# Fitting a minibinder to a UPF0033 protein

The target is a UPF0033 domain-containing protein from Rhodospirillales: MTEQNNYSLDITADVCPMTFVRAKLLIEKMSPGQLAEIRLKGMEPLINVPRSLAELGHEIVSIQAEDGAATDGPHRLVVRKK

The starting binder has 67 residues: SPEETEEKKKIKSMIPEVKEFLKEDKGKKGSKEAKMALRMLKARIDNLKSKGYDADELEKEFEKLTN

Predicted complex (target, then binder):
């Protein structure tokens, strides 16, 4: 089944706060109900980005480590704009 | 040290980007988004201080963002 994911962002090269800033700016372009897939890594972004987006009221649909990734390695975060 | 120099360079490069972010939604300096970004930036500066590095210039630049 192919899910329609109109928004994607790779912030694995960024550190906080720029990880959060870039995620927020992406979500601002979206309409309520739309999904974004955000690729991120690092202990700091993996805690801060999902927490901050949830505090803003968005739905954290899933956070999944990529195959073979370490605990702080690349993950795919799926967020729904509310 | 190379670690100190690299971290200061990262923080200094992020200040204008955070400043621009704060301006995009007029009057948003008190918003949740602004507070979240500022808190994260301040935490990086505070980490420099916790390691004994001189962060005075960066703290002054940070205060300009919050005023």
């Amino acid at each position: 089944m192919t899910e329609q994911n109109n928004y994607s962002l790779d912030i694995t090269a960024d550190v906080c706060p720029m990880t959060f800033v870039r995620a927020k700016l992406l979500i601002e372009k979206m309409s309520p109900g739309q999904l974004a897939e955000i690729r991120l890594k690092g202990m700091e972004p993996l805690i801060n980005v999902p927490r901050s987006l949830a505090e803003l009221g968005h739905e954290i649909v899933s956070i999944q480590a990529e195959d073979g990734a370490a605990t702080d390695g690349p993950h795919r975060l799926v967020v729904r704009k509310k | 040290s190379p670690e100190e120099t690299e971290e200061k360079k990262k923080i200094k490069s992020m200040i204008p980007e955070v400043k621009e972010f704060l301006k995009e939604d007029k009057g948003k300096k008190g918003s949740k988004e602004a507070k979240m970004a500022l808190r994260m930036l301040k935490a990086r500066i505070d980490n420099l201080k916790s390691k004994g590095y001189d962060a005075d210039e960066l703290e002054k630049e940070f205060e300009k963002l919050t005023n």

The site runs from a target loop, Ala13 to Cys16, into a helix that displays hydrophobic Pro17, Met18, Phe20, Val21 and Leu25 alongside charged Arg22, Lys24, Glu28 and Lys29. The binder meets it with its first two helices.

Each trial mutates the template, meaning the best design so far, and is compared with it. All structures and outcomes here are a model's predictions rather than lab measurements.

## The helices facing target Met18 and Phe20

Trial 1 makes K32E and E33H, under which predicted binding is severely impaired. In the template's helix 2, Lys32 hydrogen-bonds to the backbone of target Glu55, while Glu33 forms a salt bridge with target Lys24. The model cannot place the variant reliably, so the new contacts are unknown, but losing those polar links is a plausible cause.

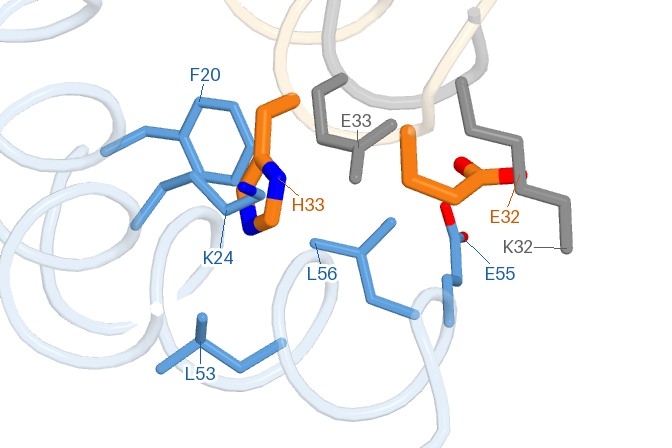
K32E and E33H laid onto the template's pose, with old side chains in gray, new ones in orange, and target residues, including Lys24 and Glu55, in blue. Each close-up shows one of several predicted models, with close polar atoms joined by dashes; the text counts only contacts that most of the models share.

Given E17D and A37G in trial 2, the model expects greatly diminished binding. Binder Glu17 rests against target Met18, and binder Ala37 against target Phe20. Both replacements are smaller, and glycine tends to loosen a helix, which may be why no convincing complex emerges.

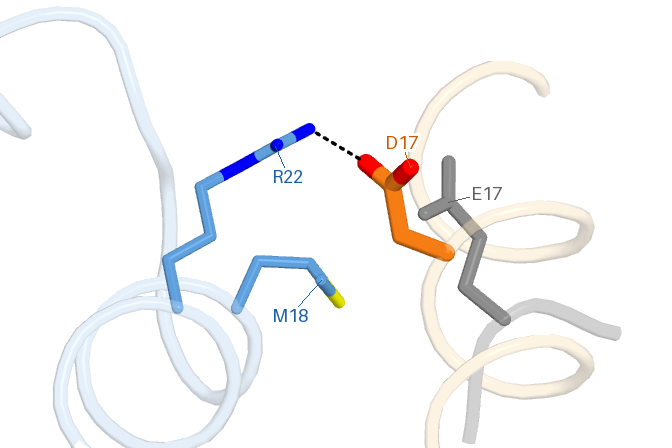
E17D beside target Met18 and Arg22.

Trial 3 combines S13K, E33H and M36I, which push predicted binding sharply downward. The template's Ser13 has no lasting contact, but its Met36 stretches across target Phe20, Ser52, Glu55 and Leu56. Shortening that side chain while removing the salt bridge from binder Glu33 may leave helix 2 poorly anchored, and the variant's placement is uncertain.

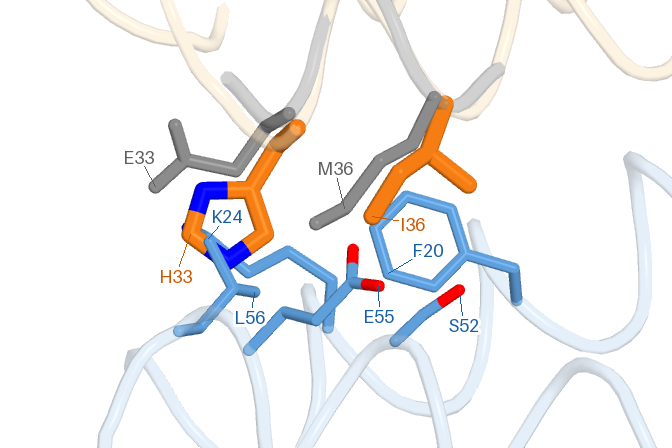
E33H and M36I laid onto the template's pose near target Phe20, Lys24 and Leu56.

Under M14I and E17Y in trial 4, modelled binding is badly impaired. In helix 1, the binder's flexible Met14 lies against target Val15, Pro17 and Met18. A branched isoleucine and a bulky tyrosine one turn along might fit this surface poorly, though there is no dependable pose to check.

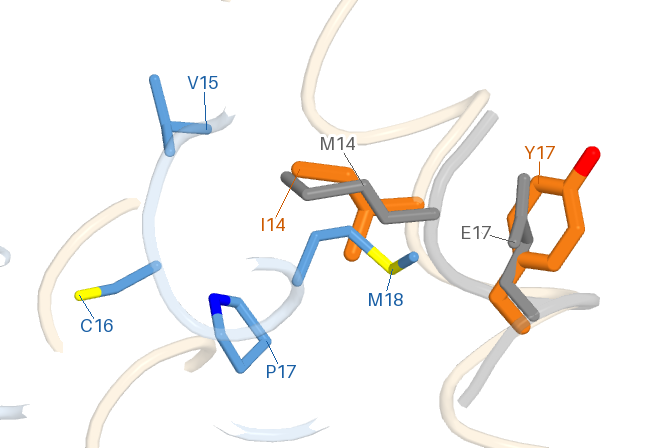
M14I and E17Y beside target Val15 through Met18.

Given trial 5's M14R, E33A, L41N and R44L, the model expects far weaker binding. Binder Met14 and Leu41, both touching target Pro17, become charged and polar respectively. The binder also gives up the charges that pair with target Lys24 and Glu44. Any of these losses could explain why it no longer docks convincingly.

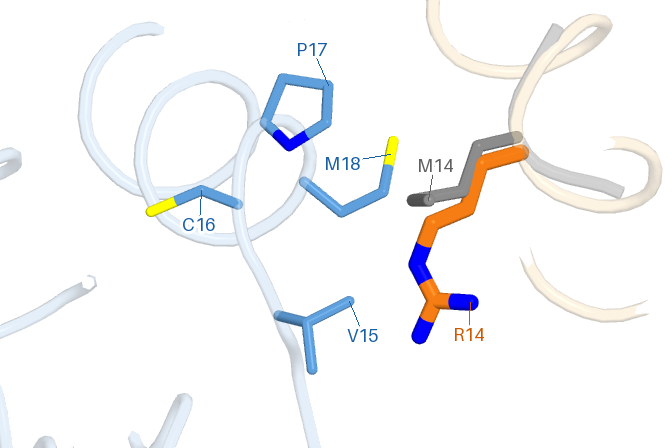
M14R laid onto the template's pose near target Val15, Pro17 and Met18.

In trial 6, F21L, M40L and R44Q push predicted binding downward. The binder shifts, and where its Phe21 covered target Val21, Lys24 and Leu25, leucine reaches only Val21. Binder Leu40 keeps target Pro17 and gains Val15 but leaves Cys16 and Phe20, while binder Gln44 loses the salt bridge to target Glu44. New contacts from helix 1 to target Arg22 and Leu25 apparently do not compensate.

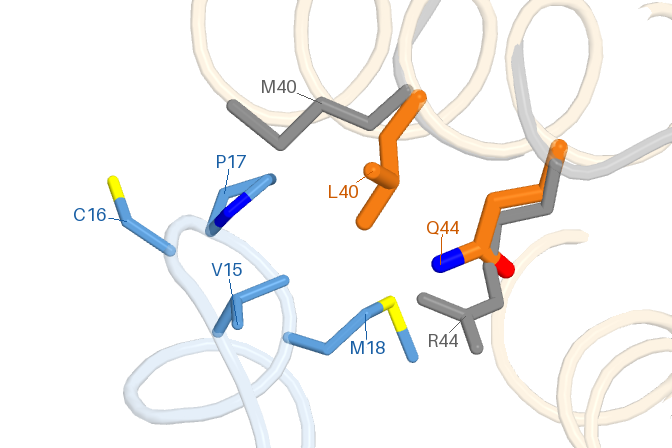
M40L and R44Q near target Val15 and Pro17, with the old binder laid onto the new pose.

Predicted binding under trial 7's E33H, M36I and R44S is heavily impaired, and no clear pose emerges. Binder Glu33 and Arg44 supply salt bridges on either side of helix 2's hydrophobic contacts. Removing both while reshaping binder Met36 probably leaves too little to orient that helix.

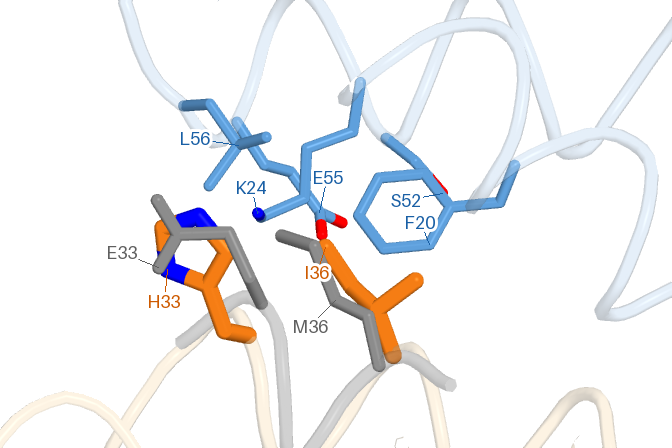
M36I and E33H beside target Phe20, Lys24 and Glu55.

Given F21L, A37N and L41H in trial 8, expected binding is greatly diminished. Binder Ala37 and Leu41 sit against target Phe20 and Pro17, whose rings offer polar replacements little in exchange for shedding water. That cost, or the lost reach of binder Phe21, may explain the unresolved docking. The starting design remains the template.

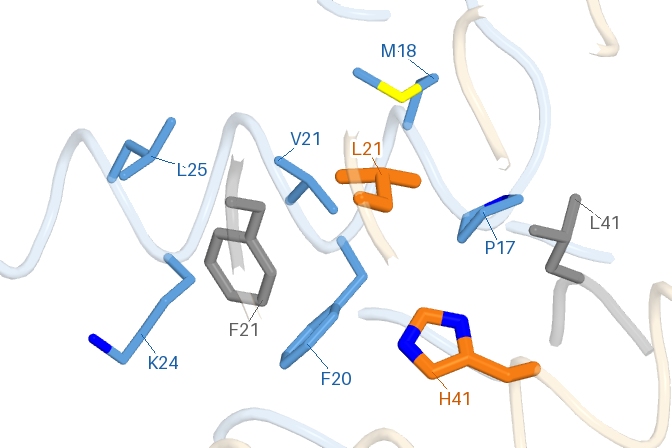
F21L and L41H laid onto the template's pose near target Pro17, Val21 and Leu25.

## The target loop and the neighboring helix face

Trial 9 brings I11V, S13K and E17Q, which push predicted binding upward. Where binder Glu17 leaned on target Met18, Gln17 hydrogen-bonds to the backbone of target Ala13 and Val15 and touches Asp14. Glutamine's neutral amide can both donate and accept hydrogen bonds, which suits an exposed backbone beside an acidic residue. It is a plausible source of the gain, since binder Lys13 only grazes target Val15 and binder Val11 makes no lasting contact, but the mutations are not tested separately.

All three enter the template, and the pose moves. Binder Met14 now meets target Cys16, binder Val18 reaches target Pro17, and binder Phe21 trades target Lys24 for Met18.

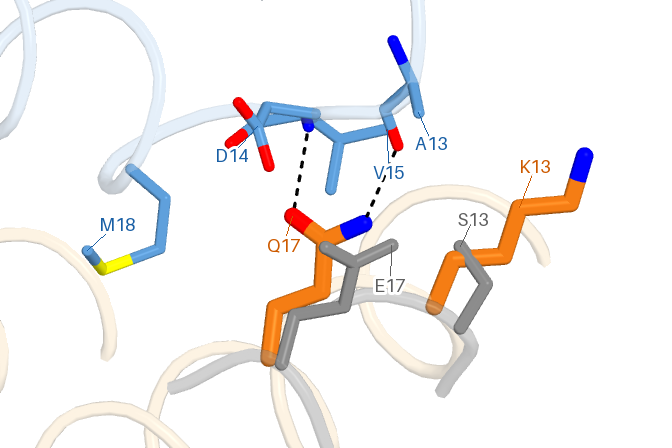
E17Q and S13K near target Ala13, Asp14 and Val15, with the old binder laid onto the new pose.

Under trial 10's K13R, K26H, E33K and R44E, predicted binding is severely impaired. Binder Glu33 now lies near target Glu28, so lysine looks attractive there. However, R44E turns a salt bridge with target Glu44 into a potential repulsion, which may outweigh any benefit. The model offers no trustworthy arrangement to confirm this.

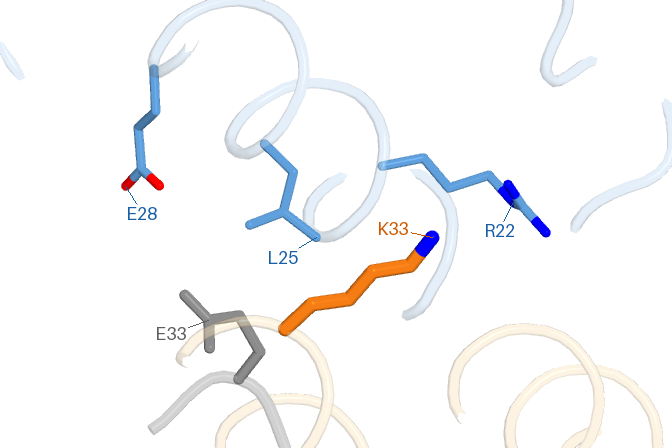
E33K beside target Arg22, Leu25 and Glu28.

Given K13L, Q17E, F21W and K32V in trial 11, the model expects much weaker binding and cannot settle on a pose. Returning binder Gln17 to glutamate removes its side-chain hydrogen-bond donor and puts a negative charge by target Asp14. Tryptophan may also be too large where binder Phe21 fits among target Met18, Val21 and Leu25.

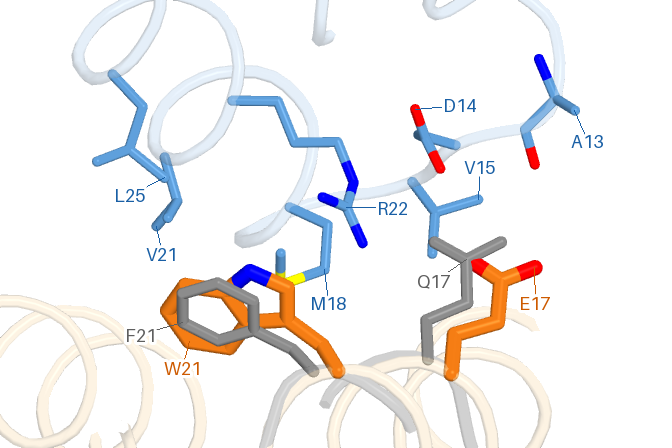
F21W and Q17E laid onto the template's pose near target Asp14, Met18 and Leu25.

Trial 12's E33V, A37W and M40Y drive predicted binding steeply downward. Binder Ala37 just brushes target Pro17 and Val21, while binder Met40 lies on target Pro17 and Phe20. Large aromatic rings on successive turns could wedge the helices apart, although the variant's position is too uncertain to tell.

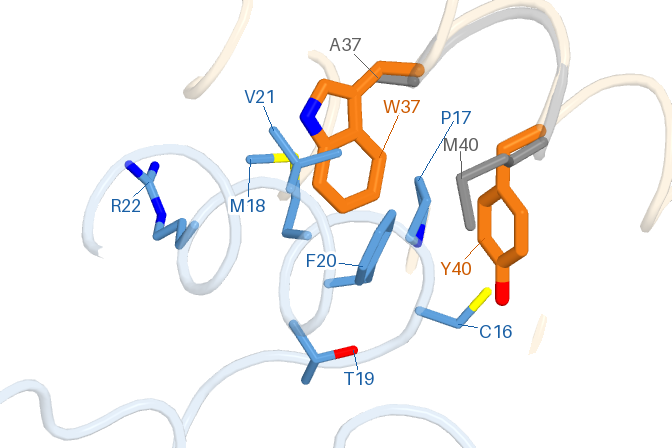
M40Y and A37W laid onto the template's pose near target Pro17, Phe20 and Val21.

## Around target Lys24, Glu28 and Lys29

Under M36I and K64A in trial 13, predicted binding is improved, and both mutations join the template. Binder Met36 touched target Phe20, Val21 and Lys24, whereas isoleucine keeps only Lys24. Binder position 64, in helix 3, stays off the target, and binder Lys26 ends up near the like-charged target Lys29. These contacts do not explain the gain. The earlier losses involving M36I came with other mutations, on a template with a different pose.

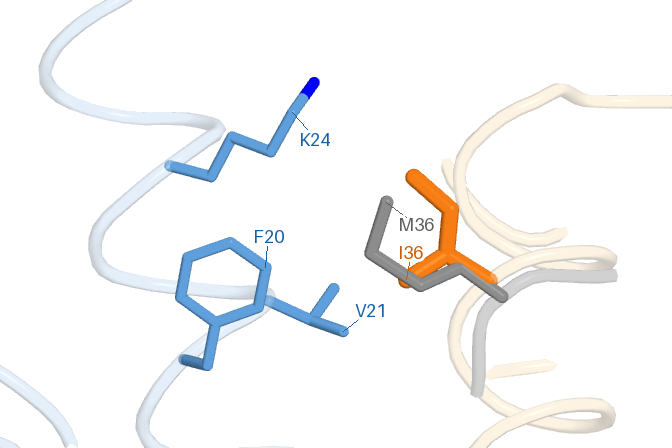
M36I beside target Phe20, Val21 and Lys24.

Given E7A, E33H and K35N in trial 14, the model expects essentially unaltered binding. Binder His33 keeps the contact with target Leu25 and replaces a like-charge encounter with a hydrogen bond to target Glu28. Binder positions 7 and 35 have no lasting contact before or after. The local chemistry looks friendlier, but the set brings no clear gain and is not kept.

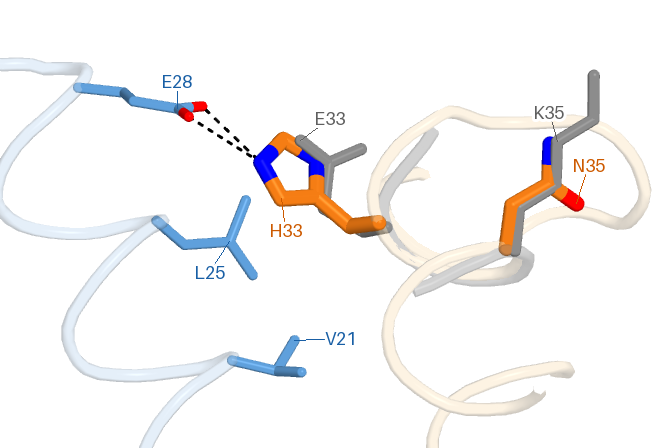
E33H and K35N with target Val21, Leu25 and Glu28.

In trial 15, K26E, K32E, E33H and N67Q push predicted binding upward. Binder Lys26, in a loop, sat near target Lys29, and binder Lys32 near target Lys24. As glutamates, both form salt bridges with those lysines, though binder Glu32 also approaches target Glu28. Binder His33 again hydrogen-bonds to that glutamate, while binder Gln67 stays off the target.

Better charge matching is the likely explanation, though no mutation is isolated, and all four are carried forward. K32E and E33H are the very pair that fared so poorly in trial 1, when these positions had different surroundings: a mutation's value can depend on its template.

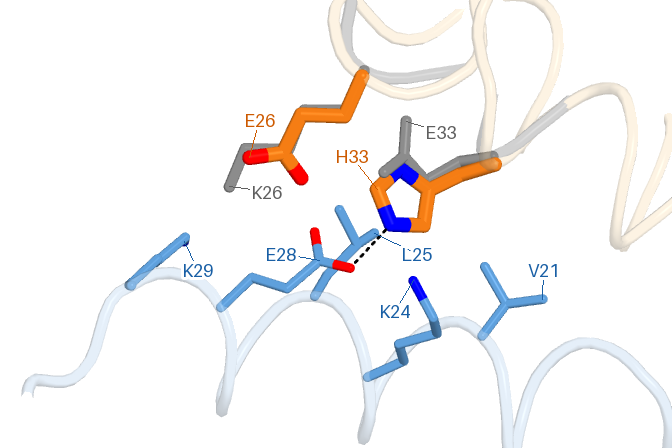
E33H and K26E beside target Leu25, Glu28 and Lys29.

## The surface around target Pro17 and its polar edges

Modelled binding under trial 16's V18I, E26H and M40I is strongly impaired. Binder Ile40 retains methionine's partners, target Pro17 and Phe20, but binder Ile18 loses target Pro17 and holds only Met18. Binder His26 still touches target Leu25 without bridging to Lys29, and the bridge from binder Glu32 to target Lys24 also disappears. Those lost charge pairs may matter more than the packing gained elsewhere.

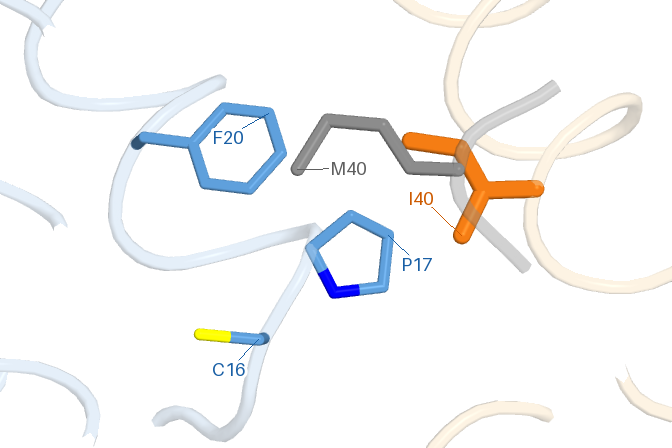
M40I beside target Cys16, Pro17 and Phe20.

Given A37G and R44K in trial 17, the model expects greatly diminished binding, with no reliable pose. Lysine keeps the charge of binder Arg44 but lacks its reach and its broad hydrogen-bonding tip for target Glu44. Binder Ala37 only skims target Pro17, Met18 and Val21, so any harm from glycine may come through a less stable helix. Either mutation could be responsible.

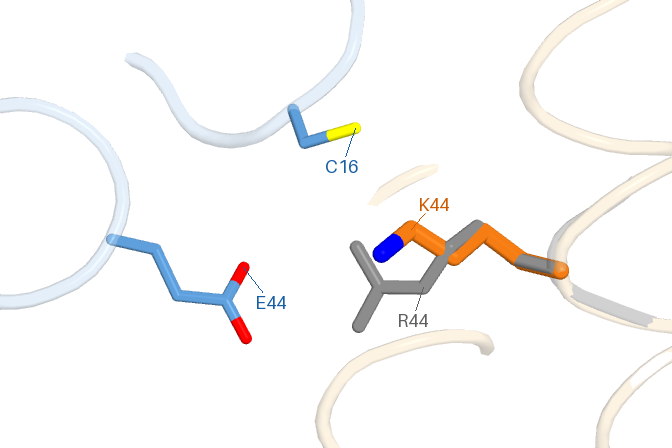
R44K laid onto the template's pose near target Cys16 and Glu44.

Trial 18's K13I, Q17K and E26L send predicted binding sharply downward. Binder Lys17 rests on target Met18 instead of hydrogen-bonding to the loop, binder Leu26 loses target Leu25 and Lys29, and binder Ile13 makes no lasting contact. The pose shifts, bringing binder His33 against target Lys24 and Leu56, perhaps because polar anchors on both sides of the site are gone.

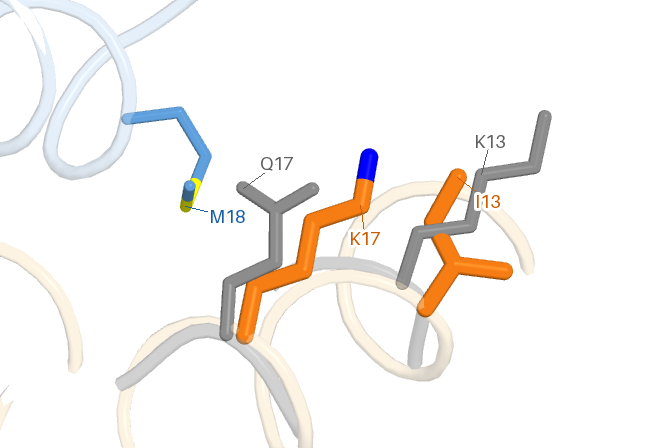
Q17K and K13I with target Met18, with the old binder laid onto the new pose.

## The whole interface

The best design comes from trial 15 and is predicted to bind far better than the start. It carries I11V, S13K, E17Q, K26E, K32E, E33H, M36I, K64A and N67Q.

Its sequence is: SPEETEEKKKVKKMIPQVKEFLKEDEGKKGSEHAKIALRMLKARIDNLKSKGYDADELEKEFEALTQ

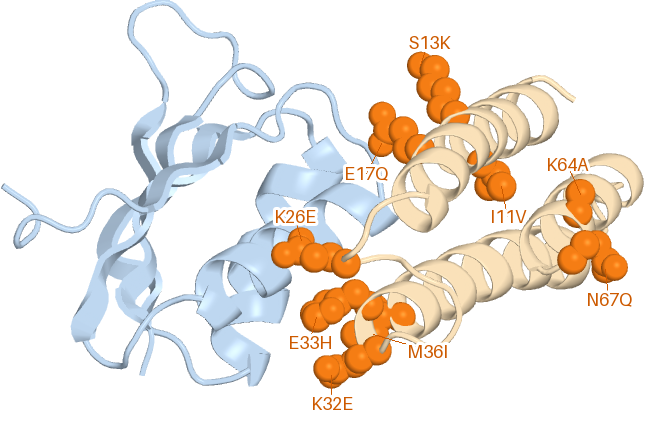
The final complex, with the target in pale blue, the binder in pale orange and side chains that differ from the start as orange spheres.

The predictions favor a hydrophobic center. Binder Met14, Val18 and Phe21 cover target Val15 through Met18, plus Val21 and Leu25. Binder Ile36 and Met40 share target Phe20 and reach Lys24 and Pro17 respectively, with a small alanine at binder position 37.

Around that center, they favor matched polar groups: a neutral amide at binder position 17 for the target loop's backbone, glutamates at binder positions 26 and 32 for target Lys29 and Lys24, and arginine at binder position 44 for target Glu44. Binder His33 offers target Glu28 a hydrogen bond, while binder Lys10 and Glu24 add salt bridges to target Glu44 and Arg22.

They disfavor sets of mutations that put polar or oversized side chains in the center, or that replace binder Gln17, Glu26, Ala37 or Arg44. Because every trial changes several residues, these preferences are inferences, and they apply best to the pose in which they arise.